Q: The target is the bacterial fumarate reductase iron-sulfur subunit.

Target sequence: MNLKISKYDPSVDSAAKLITVSVTYTDKMTVLEAIQFAHETTPIAFDYSCRGRACGRCAVMLDGKPVLACITPITNATHTIEPLTGQPVIRDLIVDKREAHNSITARYRRTRSTSMTDVEFNTTYDTNVIDQINAIEWCTRCTVCTAGCPAYKANPSTFVGPAEMLAIAYRFYDPYDEGNRVVDAVQAGLWNCIMCGQCDNLCPQKEIKRVTQIWKDLRAAATAAGYPNPNA

Starting minibinder: GKFFEDPQGTIFMLRRPIKERIHFLFKKAKEVKKNAKSDDDEEAKKEIKELLEEIDILDEIVDRLNSMTIEEFEEIFINN

This is the structural model for those sequences.
């Protein structure tokens, strides 16, 4: 099996280039294992930690599709492996995740909290809210969804992308949060989303599988709050 | 690699069981309210209050984990 892997050393290279590495295919081999075997003969900088979709460090582009390398089966064919898009490349397959992580984390910061009371208990925190918060809690902030988002690629300066928008949505459902998360979502580019479903299709966390429904909830709330789709 | 050297993986693994406990307690509080004899059931009110107080404590822990920057994570785990 031949792997075309992005090679980039900023001390000597002006641009990344693809190199071909021959790797012996084994049944049920993952993309991460394929990269590890390629590294044995041709040094490639690559990142991973948990090997089980909990950390997101192994995220790469496989044949133009963003994936978590540790859980993605590879086929016995020629494949192209490149750094995850949307973040600066440090070296080879390693990208600088600091800025994206900190931007997402800023959205997760609670504006203000108030203790729950018996009176507000059933109106603030119902089964549907619990389900949405539980789903978003599975997000590892790997940014695979953003890397594959066509609306983000078209307007990266006006749309934060699905990874950061999920953090806004988390606090939108949060009964302790007193922030105006509907306005945050609109200002972050909620209406740039074309409802294509790619973020659900690409997300490695099966427990989420409702990102499109989360967007529907935010869009309905934005419309009700007086911020309707400007393109409608 | 080691989880404690990886902020995203470590934070995820620490917060998930706490969040599951919060959701269990919240569902338990809803069930207590549903089964209360009346709106004036003082035993039910006391039990709900205790459950919500535990939820408040656990939620503060999860909120700190969800709000941790890479710099904050490194400071905590480098210094330990």
């Amino acid at each position: 099996m031949n792997l075309k892997i992005s090679k980039y050393d900023p001390s000597v290279d002006s641009a990344a280039k693809l190199i071909t590495v021959s790797v012996t295919y084994t049944d049920k081999m993952t993309v991460l294992e394929a990269i590890q075997f390629a590294h044995e003969t041709t040094p490639i900088a690559f990142d991973y930690s948990c090997r089980g979709r909990a950390c997101g460090r192994c995220a790469v582009m496989l044949d133009g599709k963003p994936v978590l390398a540790c859980i993605t089966p590879i086929t016995n064919a020629t494949h192209t492996i490149e750094p995850l898009t949307g973040q600066p490349v440090i070296r080879d397959l390693i990208v600088d995740k600091r800025e994206a992580h900190n931007s997402i984390t800023a959205r997760y910061r609670r504006t203000r909290s108030t203790s729950m009371t018996d009176v507000e208990f059933n109106t603030t925190y119902d089964t549907n809210v619990i389900d949405q918060i539980n789903a978003i809690e599975w997000c590892t902030r790997c940014t695979v969804c953003t890397a594959g988002c066509p609306a983000y690629k078209a307007n990266p300066s006006t749309f934060v992308g699905p990874a950061e928008m999920l953090a806004i949505a988390y606090r939108f459902y949060d009964p302790y949060d007193e922030g105006n998360r509907v306005v945050d979502a609109v200002q972050a580019g909620l209406w740039n989303c074309i409802m294509c479903g790619q973020c659900d299709n690409l997300c490695p966390q099966k427990e989420i599988k409702r990102v499109t429904q989360i967007w529907k909830d935010l869009r309905a709330a934005a419309t009700a709050a007086g911020y309707p789709n400007p393109n409608a | 690699g080691k989880f404690f050297e990886d902020p995203q993986g470590t934070i995820f693994m620490l917060r998930r069981p706490i969040k599951e406990r919060i959701h269990f307690l919240f569902k338990k509080a809803k069930e207590v309210k549903k089964n209360a004899k009346s709106d004036d059931d003082e035993e039910a009110k006391k039990e709900i209050k205790e459950l919500l107080e535990e939820i408040d404590i656990l939620d503060e822990i999860v909120d700190r984990l969800n709000s941790m920057t890479i710099e904050e994570f490194e400071e905590i785990f480098i210094n330990n």

A: All structures and binding changes here are computed predictions rather than measurements.

Q: Does the binder mutation R15->Q give the target a stronger partner than the starting design?

A: No, a weaker one is predicted. In the binder's first helix, R15 forms a salt bridge with target E137 and hydrogen-bonds to the backbone of E137 and C139. Glutamine is shorter and neutral, but the mutant's placement is too uncertain to say which contacts survive.

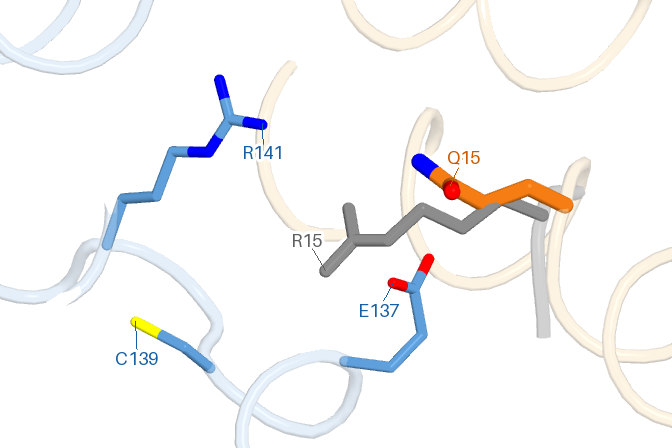
R15->Q overlaid on the earlier pose near target E137, C139 and R141, with the old side chain gray, the new one orange and target residues blue. Here and below, any dashes link polar atoms that lie close in one sampled model; the text counts only contacts that most of the models share.

Q: Is F12->M an upgrade?

A: No, a predicted downgrade. F12, in the same helix, rests against target A54, W138 and T140, while methionine reaches only T140. A broad ring probably fills this spot better than a flexible chain.

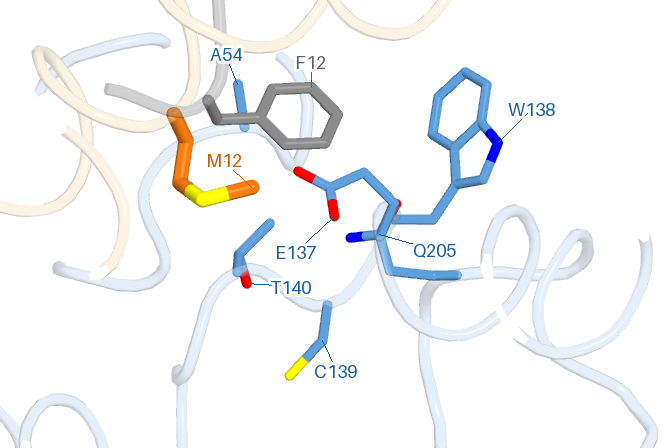
F12->M beside target A54, W138 and T140.

Q: Does the D6->N mutant lose or gain affinity?

A: It gains predicted affinity and becomes the current lead. This loop residue gives up a salt bridge with target R57, but asparagine hydrogen-bonds to S49 and touches C55, which binder Q8 now meets too. The neutral amide's fit seems to outweigh the lost charge pair.

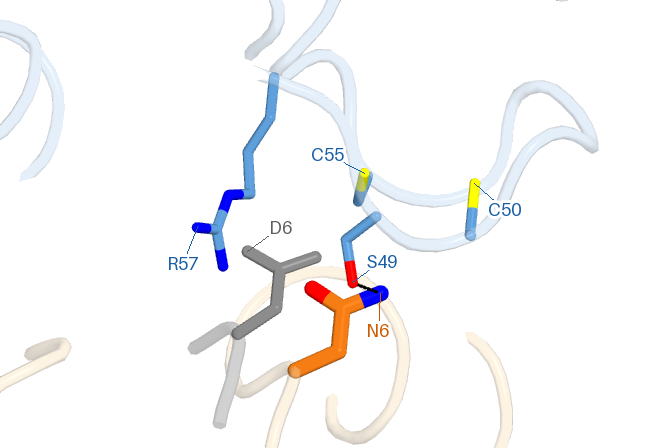
D6->N among target S49, C55 and R57.

Q: In what direction, if any, does L52->K move binding?

A: Sharply upward in the prediction, so the current lead now carries it too. In the second helix, leucine lies against target M116, T117 and F121. Lysine keeps M116 and F121 while hydrogen-bonding to S115 and the M116 backbone. Its carbon chain likely stands in for leucine while its tip adds polar anchoring.

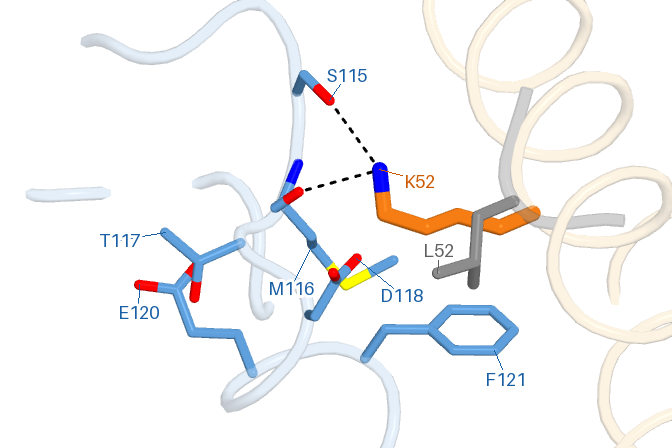
L52->K near target S115, M116 and F121.

Q: Does D63->K make a stronger partner than the current lead?

A: No, a much weaker one is expected. D63, in the second helix, forms salt bridges with target R110 and R171. Lysine still touches R110 but loses the bridges, and probably suffers from bringing positive charge to a positive patch.

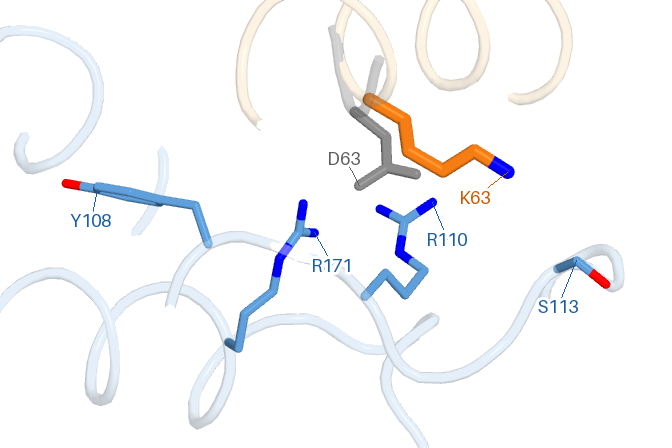
D63->K facing target R110 and R171.

Q: Would R16->L count as an upgrade?

A: No, more of a predicted sidegrade, and R16 stays. Leucine preserves this first-helix residue's contact with target E137 and W138 but drops its hydrogen bond to N134, suggesting that bond adds little.

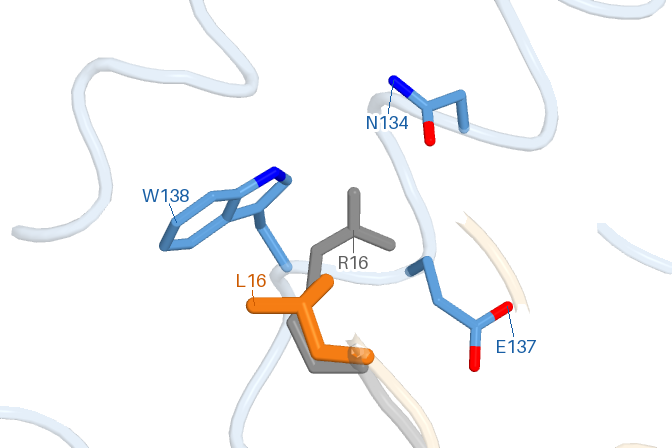
R16->L beside target N134, E137 and W138.

Q: Does R15->H lose or gain affinity?

A: It loses a great deal of predicted affinity. Histidine still touches target E137, but the salt bridge and the bonds to the E137 and C139 backbone disappear. A short, mostly neutral ring apparently cannot replace arginine's reach and charge.

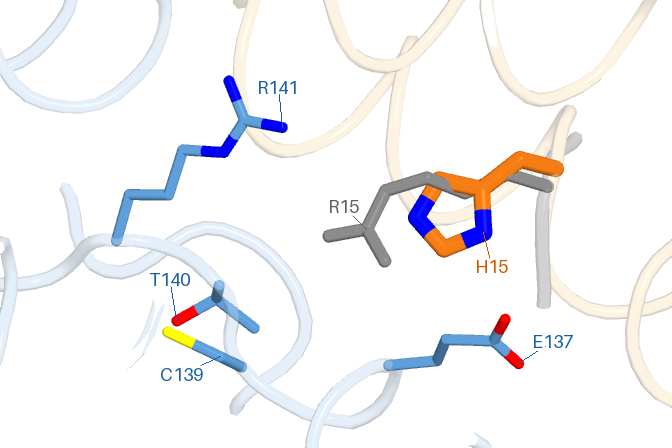
R15->H near target E137 and C139.

Q: Which way, if any, does E5->N move binding?

A: Predicted binding stays put, so E5 remains. This loop residue hydrogen-bonds to target R57 through its own backbone, which asparagine does equally well.

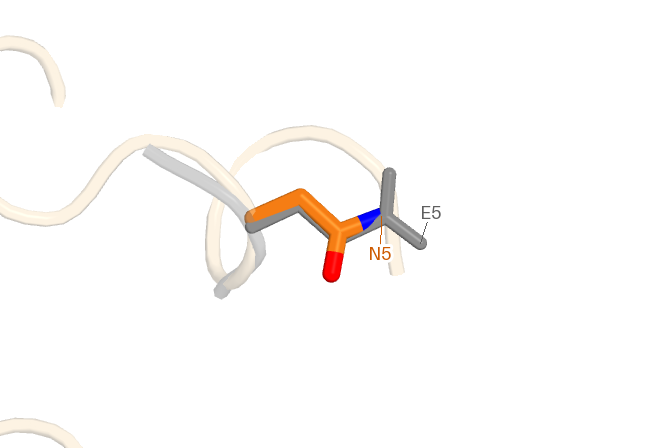
E5->N, with no target residue close enough to be drawn.

Q: Does E20->S give the target a stronger partner?

A: No, an equivalent one is predicted, and it is not kept. Either side chain at this first-helix position only grazes target N134, so little is at stake.

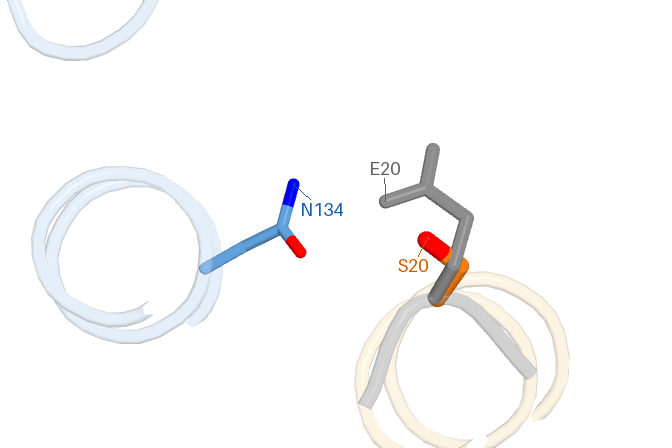
E20->S near target N134.

Q: Is I70->L an upgrade?

A: No, a computed sidegrade, leaving I70 in place. From the third helix, both of these similarly sized nonpolar side chains nestle against target R98 and H101.

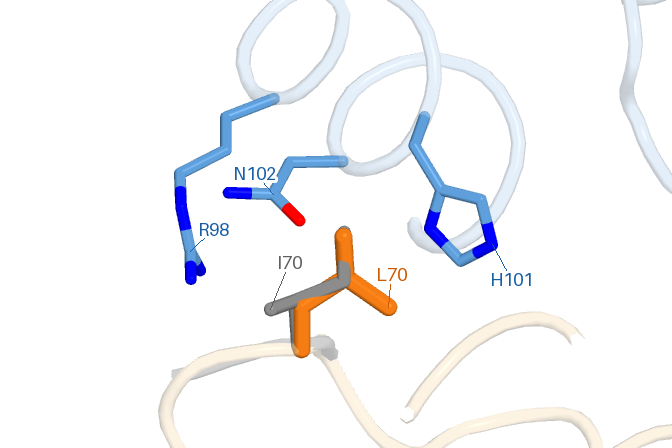
I70->L against target R98 and H101.

Q: Does the N6->R mutant lose or gain affinity?

A: It loses affinity in the prediction. In the current lead, N6 hydrogen-bonds to target S49 and R57 and touches C55. Arginine stays against S49 but loses those bonds and the C55 contact, and its charge sits near R57, which likely repels it.

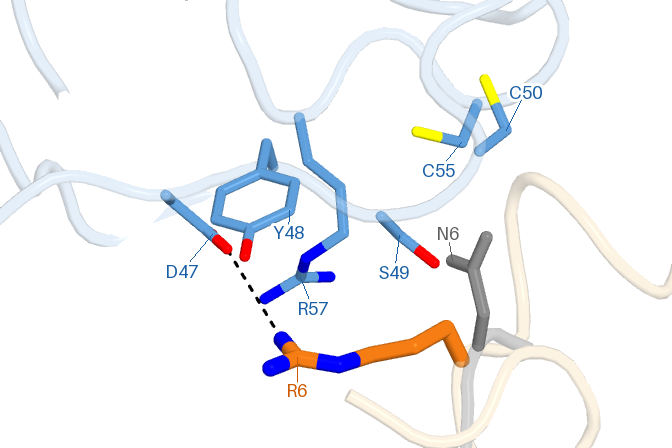
N6->R among target S49, C55 and R57.

Q: In what direction does I48->Y move binding, if at all?

A: Downward, by the prediction. Both residues contact target F121 from the second helix, but in the mutant, binder F26 loses target T124, and binder A29 and K33 lose Y125. The bulkier ring may disturb its neighbours' fit.

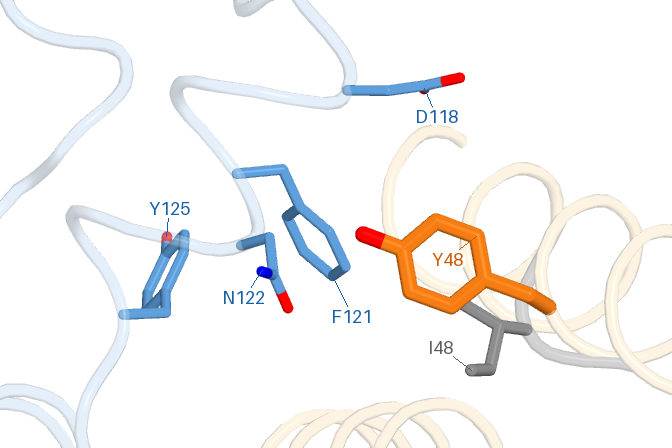
I48->Y near target F121 and Y125.

Q: Does F26->Q make a stronger partner?

A: No, a far weaker one is predicted. F26 reaches from the first helix into a largely hydrophobic patch formed by target M116, F121, T124, Y125 and I130. Glutamine retains only I130, and is presumably too small and polar to fill the site.

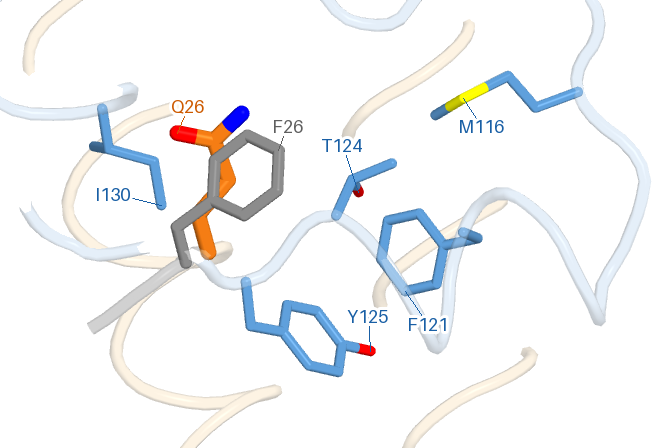
F26->Q among target M116, F121, T124, Y125 and I130.

Q: Would E74->Q be an upgrade?

A: No, a predicted sidegrade, so E74 stays. Its salt bridge from the third helix to target R98 vanishes, and glutamine finds no lasting contact. That bridge seems dispensable.

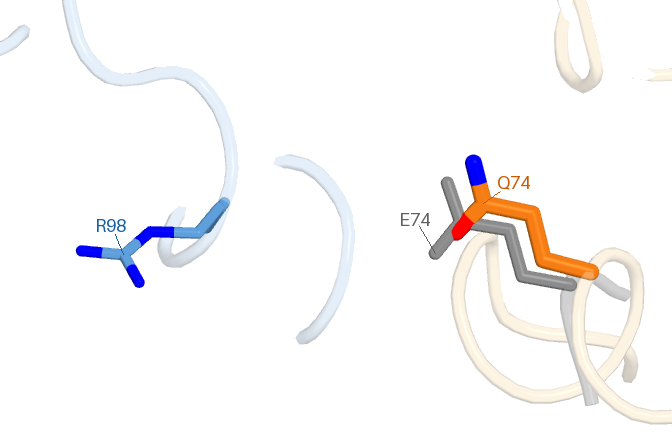
E74->Q near target R98.

Q: Does K52->I lose or gain affinity?

A: It loses predicted affinity heavily. Isoleucine touches target T117 and F121, but gives up M116 and the hydrogen bonds to S115 and the M116 backbone. As with leucine, nonpolar contact alone appears to fall short here.

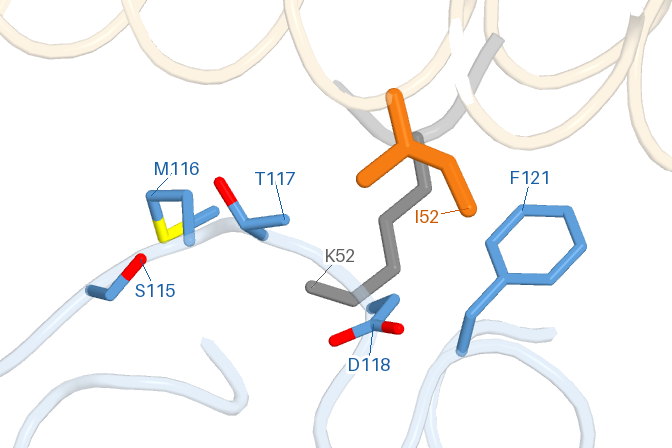
K52->I near target S115, M116, T117 and F121.

Q: Which way, if any, does K19->F move binding?

A: Upward in the prediction, and this mutant becomes the current lead. In the first helix, lysine touches target I133 and E137 and hydrogen-bonds to Y170. Phenylalanine lets go of Y170 but spreads across I130, I133, N134 and E137, plausibly covering more nonpolar surface. Binder K27 and K30 also gain hydrogen bonds to target N128 and the D126 backbone, respectively, while binder K52 loses its bond to S115.

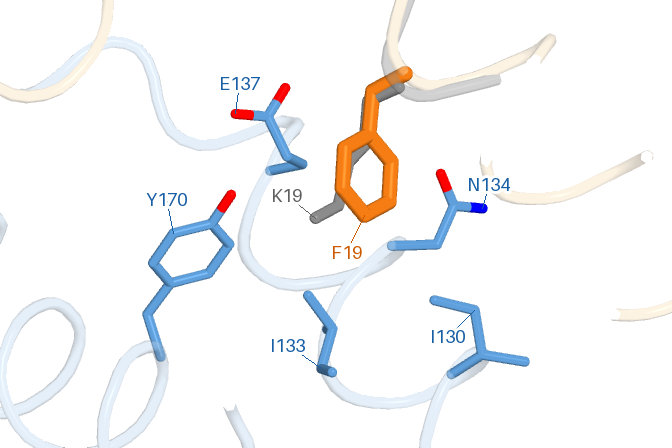
K19->F among target I130, I133, N134, E137 and Y170.

Q: Does R15->Y give the target a stronger partner than the current lead?

A: No, a much weaker one is expected. Tyrosine keeps a hydrogen bond to the backbone of target C139 but loses E137 entirely. Like glutamine and histidine, it lacks arginine's long, charged reach, which probably explains why all fare worse.

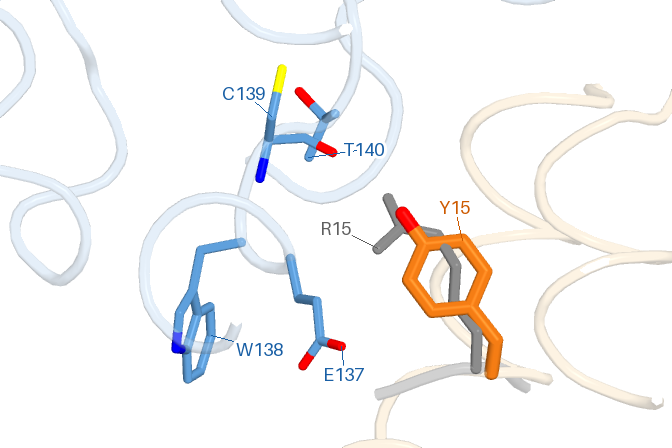
R15->Y near target E137 and C139.

Q: Is E72->I an upgrade?

A: No, a predicted downgrade. E72, in the third helix, forms a salt bridge with target R109, whereas isoleucine merely brushes R57. The binder also shifts on the target, so the lost bridge may be only part of the cause.

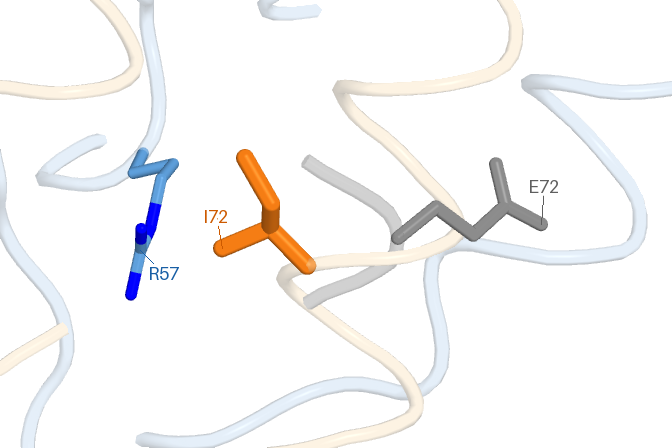
E72->I near target R57, with the old binder overlaid on the new pose.

Q: Which design comes out best overall?

A: The one carrying D6->N + L52->K + K19->F. It is predicted to bind far better than the start, with a confidently modelled interface.

Final sequence: GKFFENPQGTIFMLRRPIFERIHFLFKKAKEVKKNAKSDDDEEAKKEIKELKEEIDILDEIVDRLNSMTIEEFEEIFINN

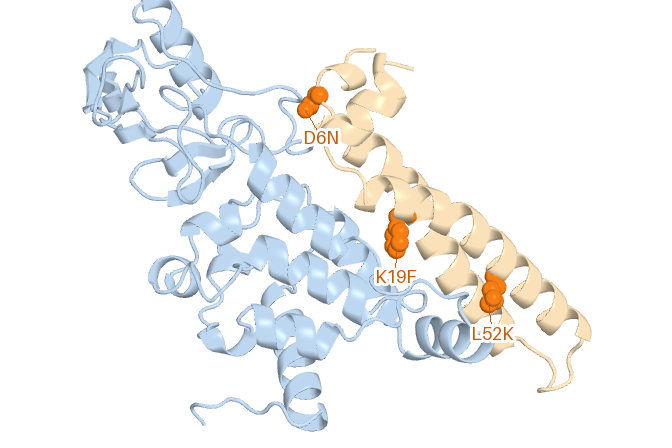
The final complex, with the target pale blue, the binder pale orange and the side chains that differ from the start as orange spheres.

Q: What does this target want from a binder?

A: The predictions favor aromatic rings along the first helix: F12 against target A54, W138 and T140, F19 against I130 and I133, and F26 in the patch around M116, F121 and Y125. They also favor specific polar partners: binder R15 for target E137 and the C139 backbone, D63 for R110 and R171, K52 for the M116 backbone, N6 for S49 and, less certainly, E72 for R109.

Binder positions 5, 16, 20, 70 and 74 tolerate the substitutions tried. The predictions argue against replacing R15, trading away the rings at 12 or 26, adding bulk at 48, using a purely nonpolar residue at 52, or placing positive charge at 6 or 63, where target arginines lie close.